Q: The target is a DUF3368 domain-containing protein from Chloroflexota: MSRRWVLNASPVIILAKINHAWLFKKLADEVIMPQAVAEEINVGPPHDNAVSLLKKGYFQIIDEFNILPEIIAWDLGKGETAVLSYVYANPKWTAILDDGLARKCAKSFLLSVKGTLGIVLLAKKHGIIPSASDVLHGLKQVDYRIDDKVIEKALWKTVGEAWKS

The starting binder is a nanobody: QVQLVESGGGLVQVGGSLRLSCVVSGSIFDLGPVGWYRQAPGKRREMVADIYGEDFIFYAGSVKGRFTISRDNAKKTSYLQMNNVKPEDTGVYYCRLEEIKAYWGQGTQVTVSS

Modelled complex:
């Protein structure tokens, strides 16, 4: 089965900070980014790793789709609204996003969603990285905020790794 | 420990060719960014070429069309093919691997003689 991912800003920014945004293209067969998400990333500092990748043309940008009133009603950010509107209209795609309210919105419409933690775990499961816990420690050093107990449970149950906070 | 070892440097005449190699050793296997940088005496280290992910390649304007970066992930080796070299290509060439942090080799000297 081919994987098709629509990227929100947060997973791109945080994985790029530790030079792991290449995981998107390694793990998925098709990777796209809404124009609204690209605009949100470009607000960041010029030397930000995600901004640099955008400037180099690393991501495929899309802007030809409808923003849906059903999604707008959730009062999310512009990027999150674009990502979820696309996946709502294209259910074979997975929304790549971390925001709690955006994930709730996705679940309420039975949309496929995966966050940064899930991407790191998937990478370890497929042998693409040697340690999920090392990557997650790197993410926490660059302000990835997630409960250590959530990480500990997910690491153990998914890939059998211990978490040392 | 991740270690990077460059080789293939030396003296080359203007217009000539050299091929640099960078072998990565250690327990970490990574398909992340790998690149080549160079430093002339008294200057900052500058990017020459990099590969981000599997096939996204970017070159510095000063070497585009003359240098080619490649890698063989099975051999954990990156290559820089330097063609039509110029005196301004003289410097120490470093390979770089980026994971959570950057790893650098010790460098290999390239000297372009006129």
């Amino acid at each position: 089965m081919s994987r098709r991912w629509v990227l929100n800003a947060s997973p791109v920014i945080i994985l790029a900070k530790i030079n792991h945004a290449w995981l998107f293209k390694k793990l998925a067969d098709e990777v796209i980014m809404p124009q609204a998400v690209a605009e949100e990333i470009n607000v960041g500092p010029p030397h930000d790793n995600a901004v640099s990748l955008l400037k180099k043309g690393y991501f495929q940008i899309i802007d030809e789709f409808n923003i849906l009133p059903e999604i707008i009603a959730w009062d999310l950010g512009k990027g999150e609204t674009a990502v979820l509107s696309y996946v709502y209209a294209n259910p074979k795609w997975t929304a790549i996003l971390d925001d709690g309210l955006a994930r709730k919105c996705a679940k309420s419409f039975l949309l496929s969603v995966k966050g940064t933690l899930g991407i790191v775990l998937l990478a370890k499961k497929h042998g693409i990285i040697p340690s999920a816990s090392d990557v997650l420690h790197g993410l926490k050093q660059v302000d990835y905020r997630i409960d250590d107990k959530v990480i500990e449970k997910a690491l153990w149950k998914t890939v059998g790794e211990a978490w040392k906070s | 420990q991740v270690q990077l070892v460059e080789s293939g440097g030396g003296l080359v005449q203007v217009g000539g060719s050299l091929r640099l190699s960078c072998v990565v050793s250690g327990s970490i296997f990574d398909l992340g960014p790998v690149g080549w940088y160079r430093q002339a005496p008294g200057k900052r280290r500058e990017m020459v070429a990099d590969i981000y992910g599997e096939d996204f390649i970017f070159y510095a304007g000063s070497v585009k069309g003359r240098f080619t970066i490649s890698r063989d992930n099975a051999k954990k080796t990156s290559y820089l093919q330097m063609n039509n070299v110029k005196p301004e290509d003289t410097g120490v060439y470093y390979c770089r691997l980026e994971e959570i942090k950057a790893y650098w080799g010790q460098g290999t000297q390239v000297t372009v003689s006129s």

Where do they meet?

A: The site includes the target's helical Ala21, Trp22, Lys26, Leu53, Lys56 and Asp134, with Asn19, Gly57 and Tyr58 in loops. All three nanobody CDRs reach it. Numbering is sequential along each chain, not an antibody scheme. Every structure and outcome here is computed, not measured.

Q: In the nanobody, Phe58 lies against the target's Lys56, and Ile100 against its Asp134. What do F58L and I100M do?

A: Computed binding goes down sharply, and the variant has no reliable pose. Losing a flat ring beside the lysine may matter, as may trading a branched side chain for a floppy one.

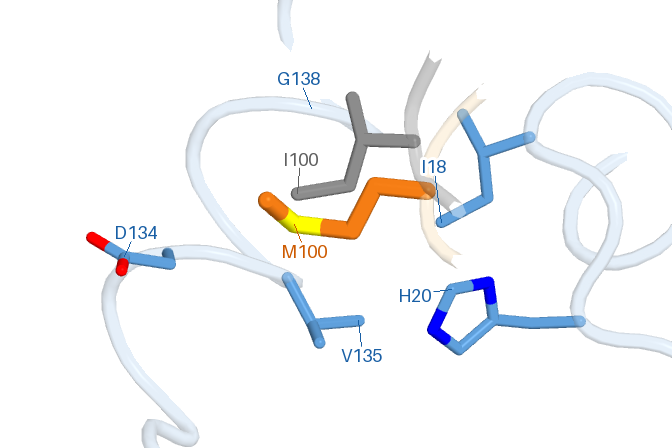
I100M near the target's His20, Asp134 and Val135, with the old side chain gray, the new one orange and target residues blue. Here and below, any dashes link polar atoms that lie close in one sampled model; the description keeps to bonds found in a majority of the models.

Q: What about D30N, G32V and Y52A? Asp30 and Gly32 make no lasting contact. Tyr52 hydrogen-bonds to the target's Ala21 backbone and touches Ala21, Trp22, Leu53 and Tyr58.

A: The calculation disfavors them, and the binder's placement becomes uncertain. Alanine lacks both ring and hydroxyl, a likely cost, though the other substitutions may contribute.

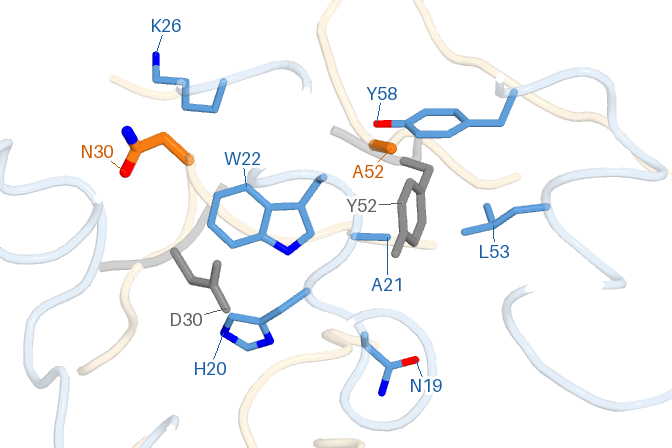
Y52A and D30N, overlaid on the baseline pose, with the target's Ala21, Trp22 and Tyr58.

Q: Leu31 rests on the target's Trp22. How does L31N fare with G32S and Y52E?

A: The set is predicted to be strongly deleterious, with no dependable pose. A polar amide and a charge probably suit this largely nonpolar patch poorly.

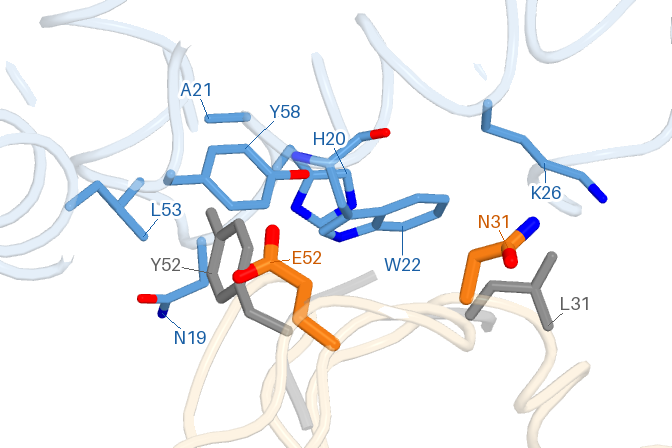
Y52E and L31N, overlaid on the baseline pose, with the target's Ala21, Trp22 and Leu53.

Q: Phe56 covers the target's Lys56, Gly57 and Tyr58, while Phe58 shares that lysine. What follows from F56N and F58V?

A: Computed binding falls steeply, and no clear arrangement emerges. Both rings are gone, and smaller side chains presumably cover less of this surface.

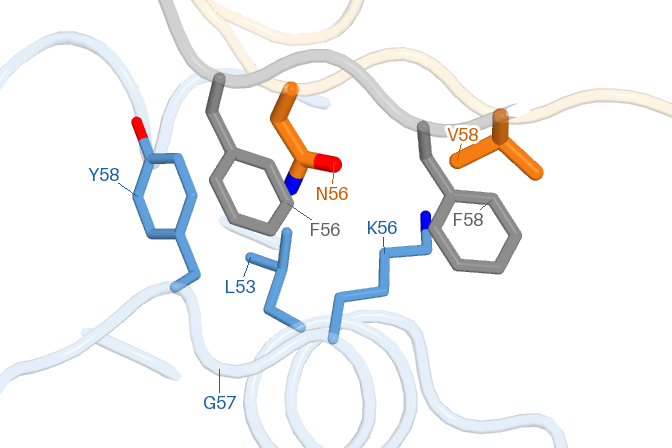
F56N and F58V beside the target's Lys56, Gly57 and Tyr58.

Q: And Y52V with E98M, replacing the tyrosine and a glutamate that touches the target's Asn19?

A: The pair is heavily disfavored by the calculation, leaving the pose unresolved. Valine is nonpolar but short, with no hydroxyl, and methionine removes a polar neighbor of Asn19. Either could be responsible.

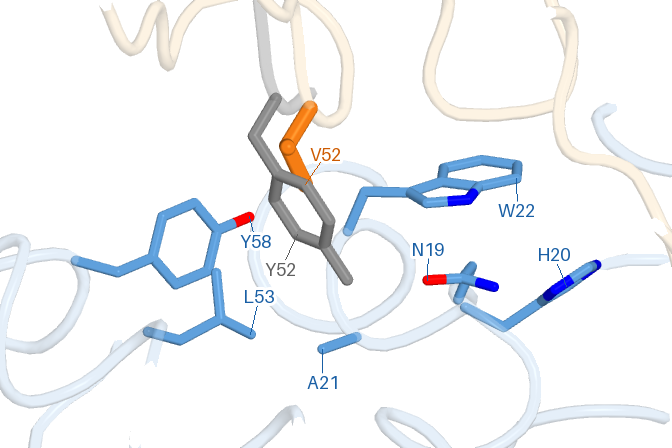
Y52V among the target's Ala21, Trp22, Leu53 and Tyr58.

Q: Glu99 hydrogen-bonds through its backbone to the target's Asn19, beside Glu98. What if they change to E98T and E99T?

A: Computed binding drops a long way, without a trustworthy pose. Threonine branches close to the backbone, so a pair of them might reshape CDR3.

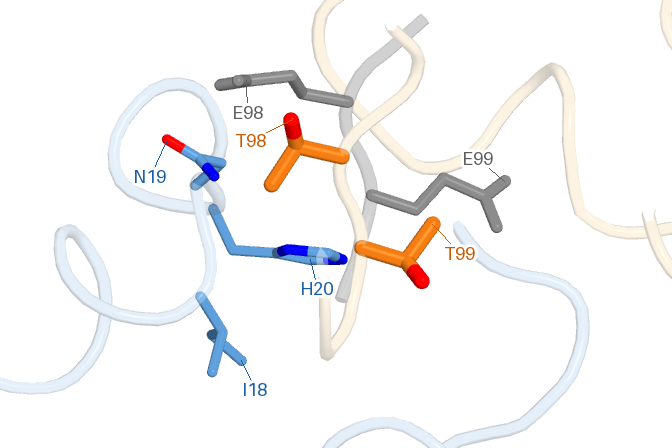
E99T and E98T near the target's Ile18, Asn19 and His20.

Q: How about L31F and F56P, at the contacts with the target's Trp22 and its Lys56 to Tyr58 stretch?

A: They are predicted to be deleterious, and the docking is uncertain. Proline removes a ring contact and constrains the CDR2 backbone, which could mask any effect of Phe31.

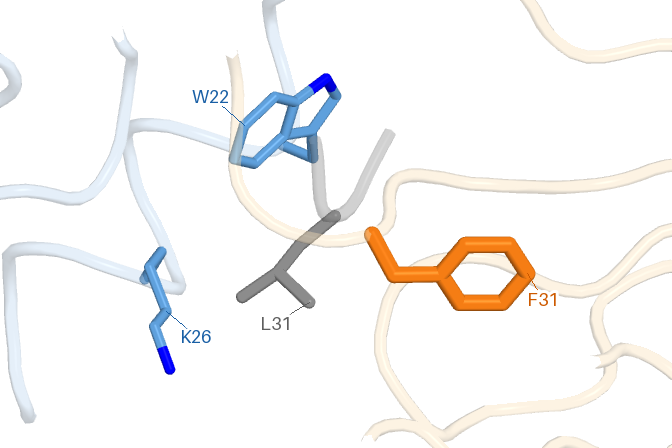
L31F, overlaid on the baseline pose, with the target's Trp22 and Lys26.

Q: Y52L and E99N alter the residues bonded to the target's Ala21 and Asn19. What happens?

A: The calculation strongly disfavors this variant and cannot place it reliably. Leucine keeps some nonpolar bulk but lacks tyrosine's flat face and hydroxyl, a plausible loss. Asn99's share is unknown.

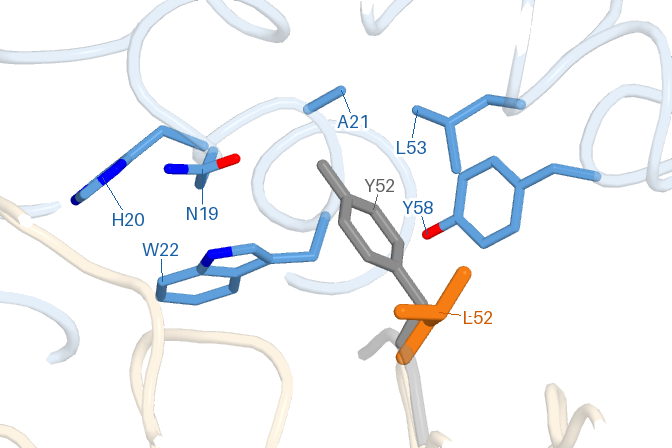
Y52L, overlaid on the baseline pose, with the target's Ala21, Trp22 and Tyr58.

Q: What of V34I, E54D and E99G? Val34 has no steady contact, Glu54 forms a salt bridge with the target's Lys26, and Glu99 has its backbone bond to Asn19.

A: Computed binding goes up greatly, and this variant becomes the baseline. Asp54 keeps the salt bridge and also nestles against Lys26. Gly99 retains the backbone bond, while Ile34 still makes no steady contact. The shorter acid may hold the lysine more snugly, and glycine may let CDR3 settle, but no single substitution can take the credit.

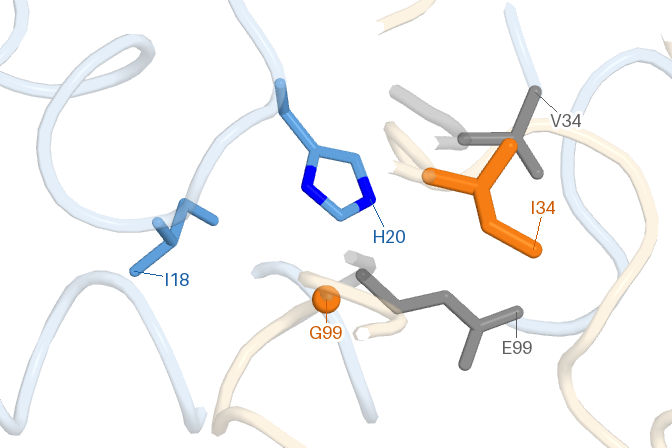
E99G and V34I, with the target's Ile18 and His20.

Q: On that baseline, Gly99 bonds to the target's Asn19 and Ile100 touches Asp134. What do G99D and I100V give?

A: They are predicted to be highly deleterious. Asp99 hydrogen-bonds to the target's His20 instead, and Val100 meets Val135. The loop appears to shift, and the new contacts seemingly fail to repay the lost ones.

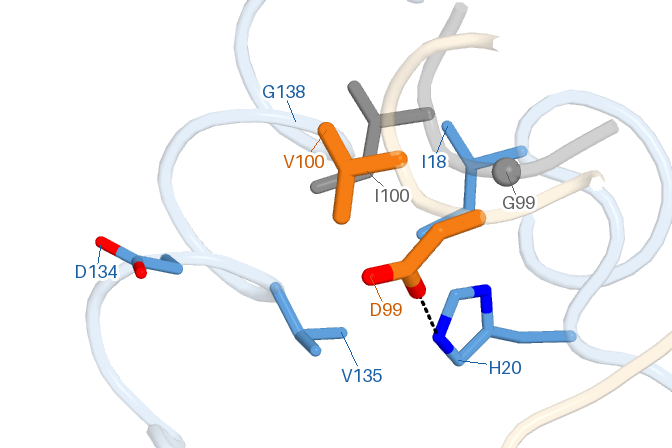
I100V and G99D near the target's His20, Asp134 and Val135.

Q: Y52T, F58Q and E98T change contacts around the target's Ala21, Lys56 and Asn19. How do they compare?

A: Computed binding goes far down, with no settled pose. Threonine has a hydroxyl, but probably too little reach to stand in for tyrosine. The other two substitutions cloud that reading.

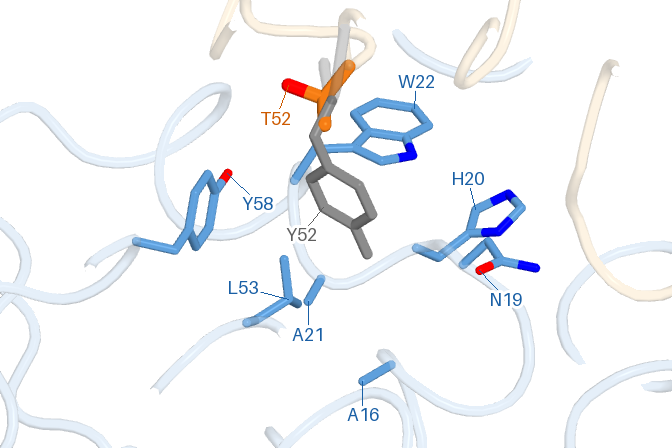
Y52T, overlaid on the baseline pose, with the target's Ala21, Trp22 and Leu53.

Q: And Y52N with I100F, replacing the tyrosine at the target's Ala21 and the isoleucine at its Asp134?

A: The calculation disfavors them by a wide margin, and the pose is doubtful. Asparagine can hydrogen-bond but offers little nonpolar surface, while phenylalanine may crowd the Asp134 helix.

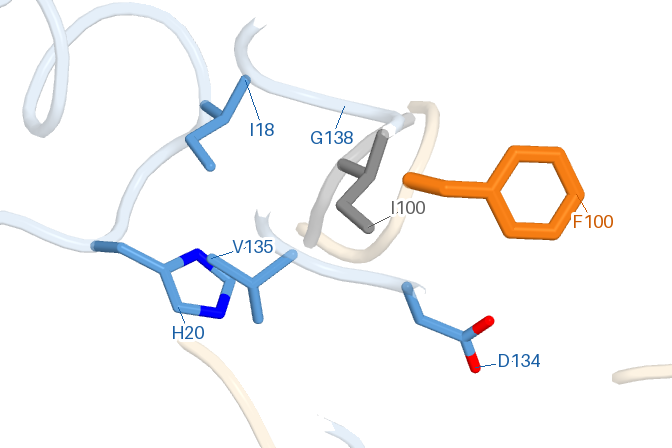
I100F, overlaid on the baseline pose, with the target's His20, Asp134 and Val135.

Q: What do F56I and F58Q do to the two rings beside the target's Lys56?

A: A large deleterious effect is predicted, with no firm placement. Isoleucine stays hydrophobic and glutamine is long, but neither gives the lysine an aromatic face, which may be what it needs.

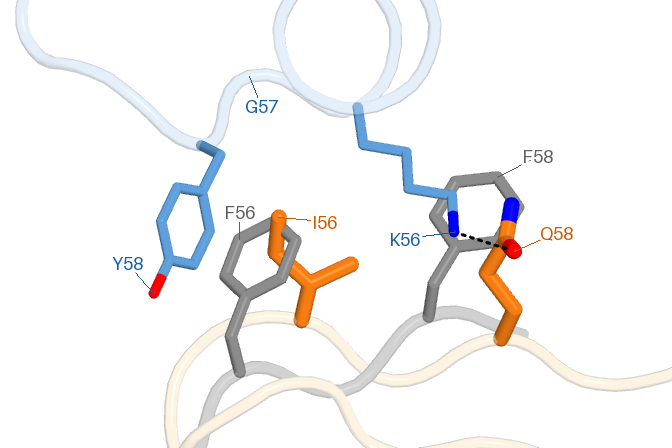
F56I and F58Q beside the target's Lys56, Gly57 and Tyr58.

Q: In this baseline, Leu31 touches the target's Trp22 and also makes a backbone hydrogen bond with it. Glu98 touches Asn19. What about L31F with E98D?

A: The pair is predicted to be beneficial and becomes the baseline. Phe31 loses that hydrogen bond but spans both Trp22 and Lys26, and Asp98 stays against Asn19. The broader ring plausibly helps, though it is not separated from E98D. This suggests that proline was the trouble when L31F came with F56P, although that baseline differed.

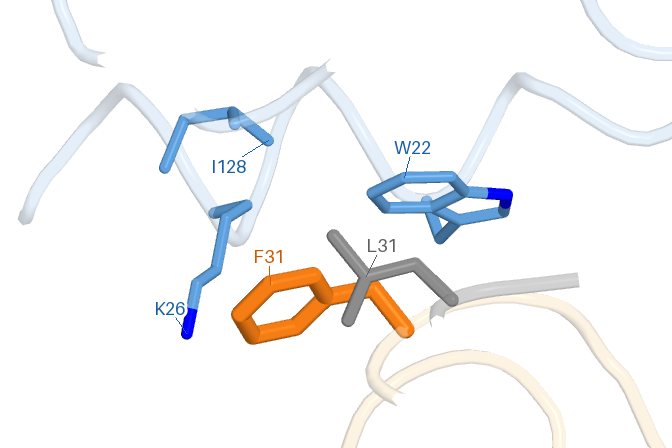
L31F with the target's Trp22, Lys26 and Ile128.

Q: Ile28 grazes the target's Pro130, Tyr52 sits at Ala21, and Asp98 at Asn19. How do I28L, Y52T and D98V fare?

A: Computed binding drops markedly, and no credible pose results. Losing the tyrosine is again a suspect, as is placing nonpolar valine beside the Asn19 amide.

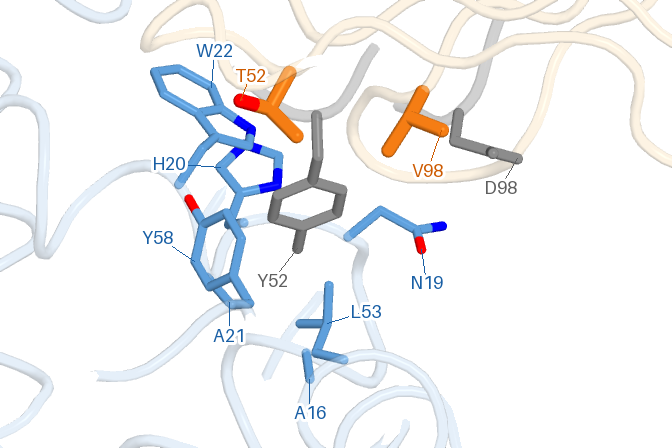
Y52T and D98V, overlaid on the baseline pose, with the target's Asn19, Ala21 and Trp22.

Q: Gly32 just brushes the target's Trp22, and Phe56 covers Lys56, Gly57 and Tyr58. What comes of G32N and F56I?

A: They are strongly disfavored by the calculation, with the binder's position unclear. Isoleucine may cover that stretch poorly, or a side chain at position 32 may disturb CDR1.

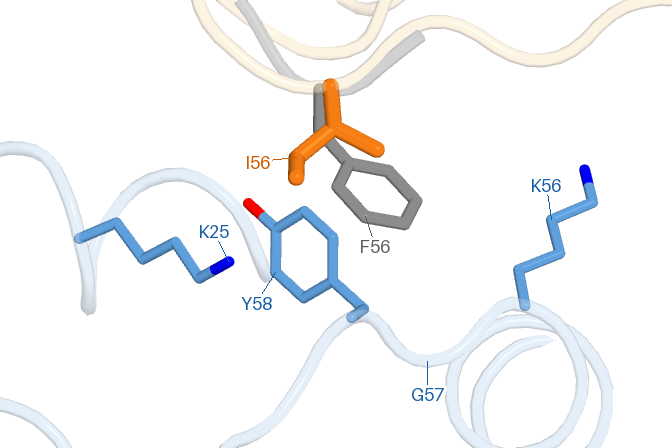
F56I near the target's Lys56, Gly57 and Tyr58.

Q: Which design comes out best overall?

A: The one carrying L31F, V34I, E54D, E98D and E99G. Its computed binding is far above the start's, and its interface is confidently predicted: QVQLVESGGGLVQVGGSLRLSCVVSGSIFDFGPIGWYRQAPGKRREMVADIYGDDFIFYAGSVKGRFTISRDNAKKTSYLQMNNVKPEDTGVYYCRLDGIKAYWGQGTQVTVSS

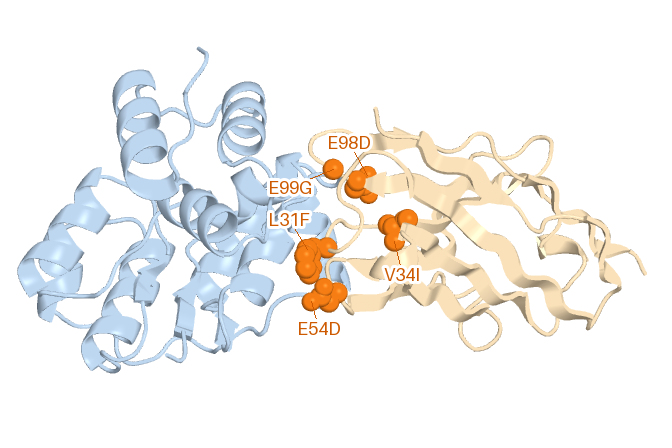
The final complex, with the target pale blue, the binder pale orange and side chains that differ from the start as orange spheres.

Q: What does this target want from a binder?

A: The predictions favor aromatic cover with acids alongside. The binder's Tyr52 bonds to the target's Ala21 and contacts Trp22, Leu53 and Tyr58. Its Phe56 and Phe58 lie against Lys56, while Phe31 and Pro33 cover Trp22. Asp50 and Asp54 pair with the target's Lys56 and Lys26. In CDR3, the favored combination is a short acid at 98 and glycine at 99, both meeting Asn19, with Ile100 against Asp134.

The calculation disfavors every variant that replaces Tyr52, Phe56, Phe58, Gly32 or Ile100, or puts a non-acidic residue at 98. Those changes are best avoided, though each comes with other substitutions, so their individual costs remain inferences.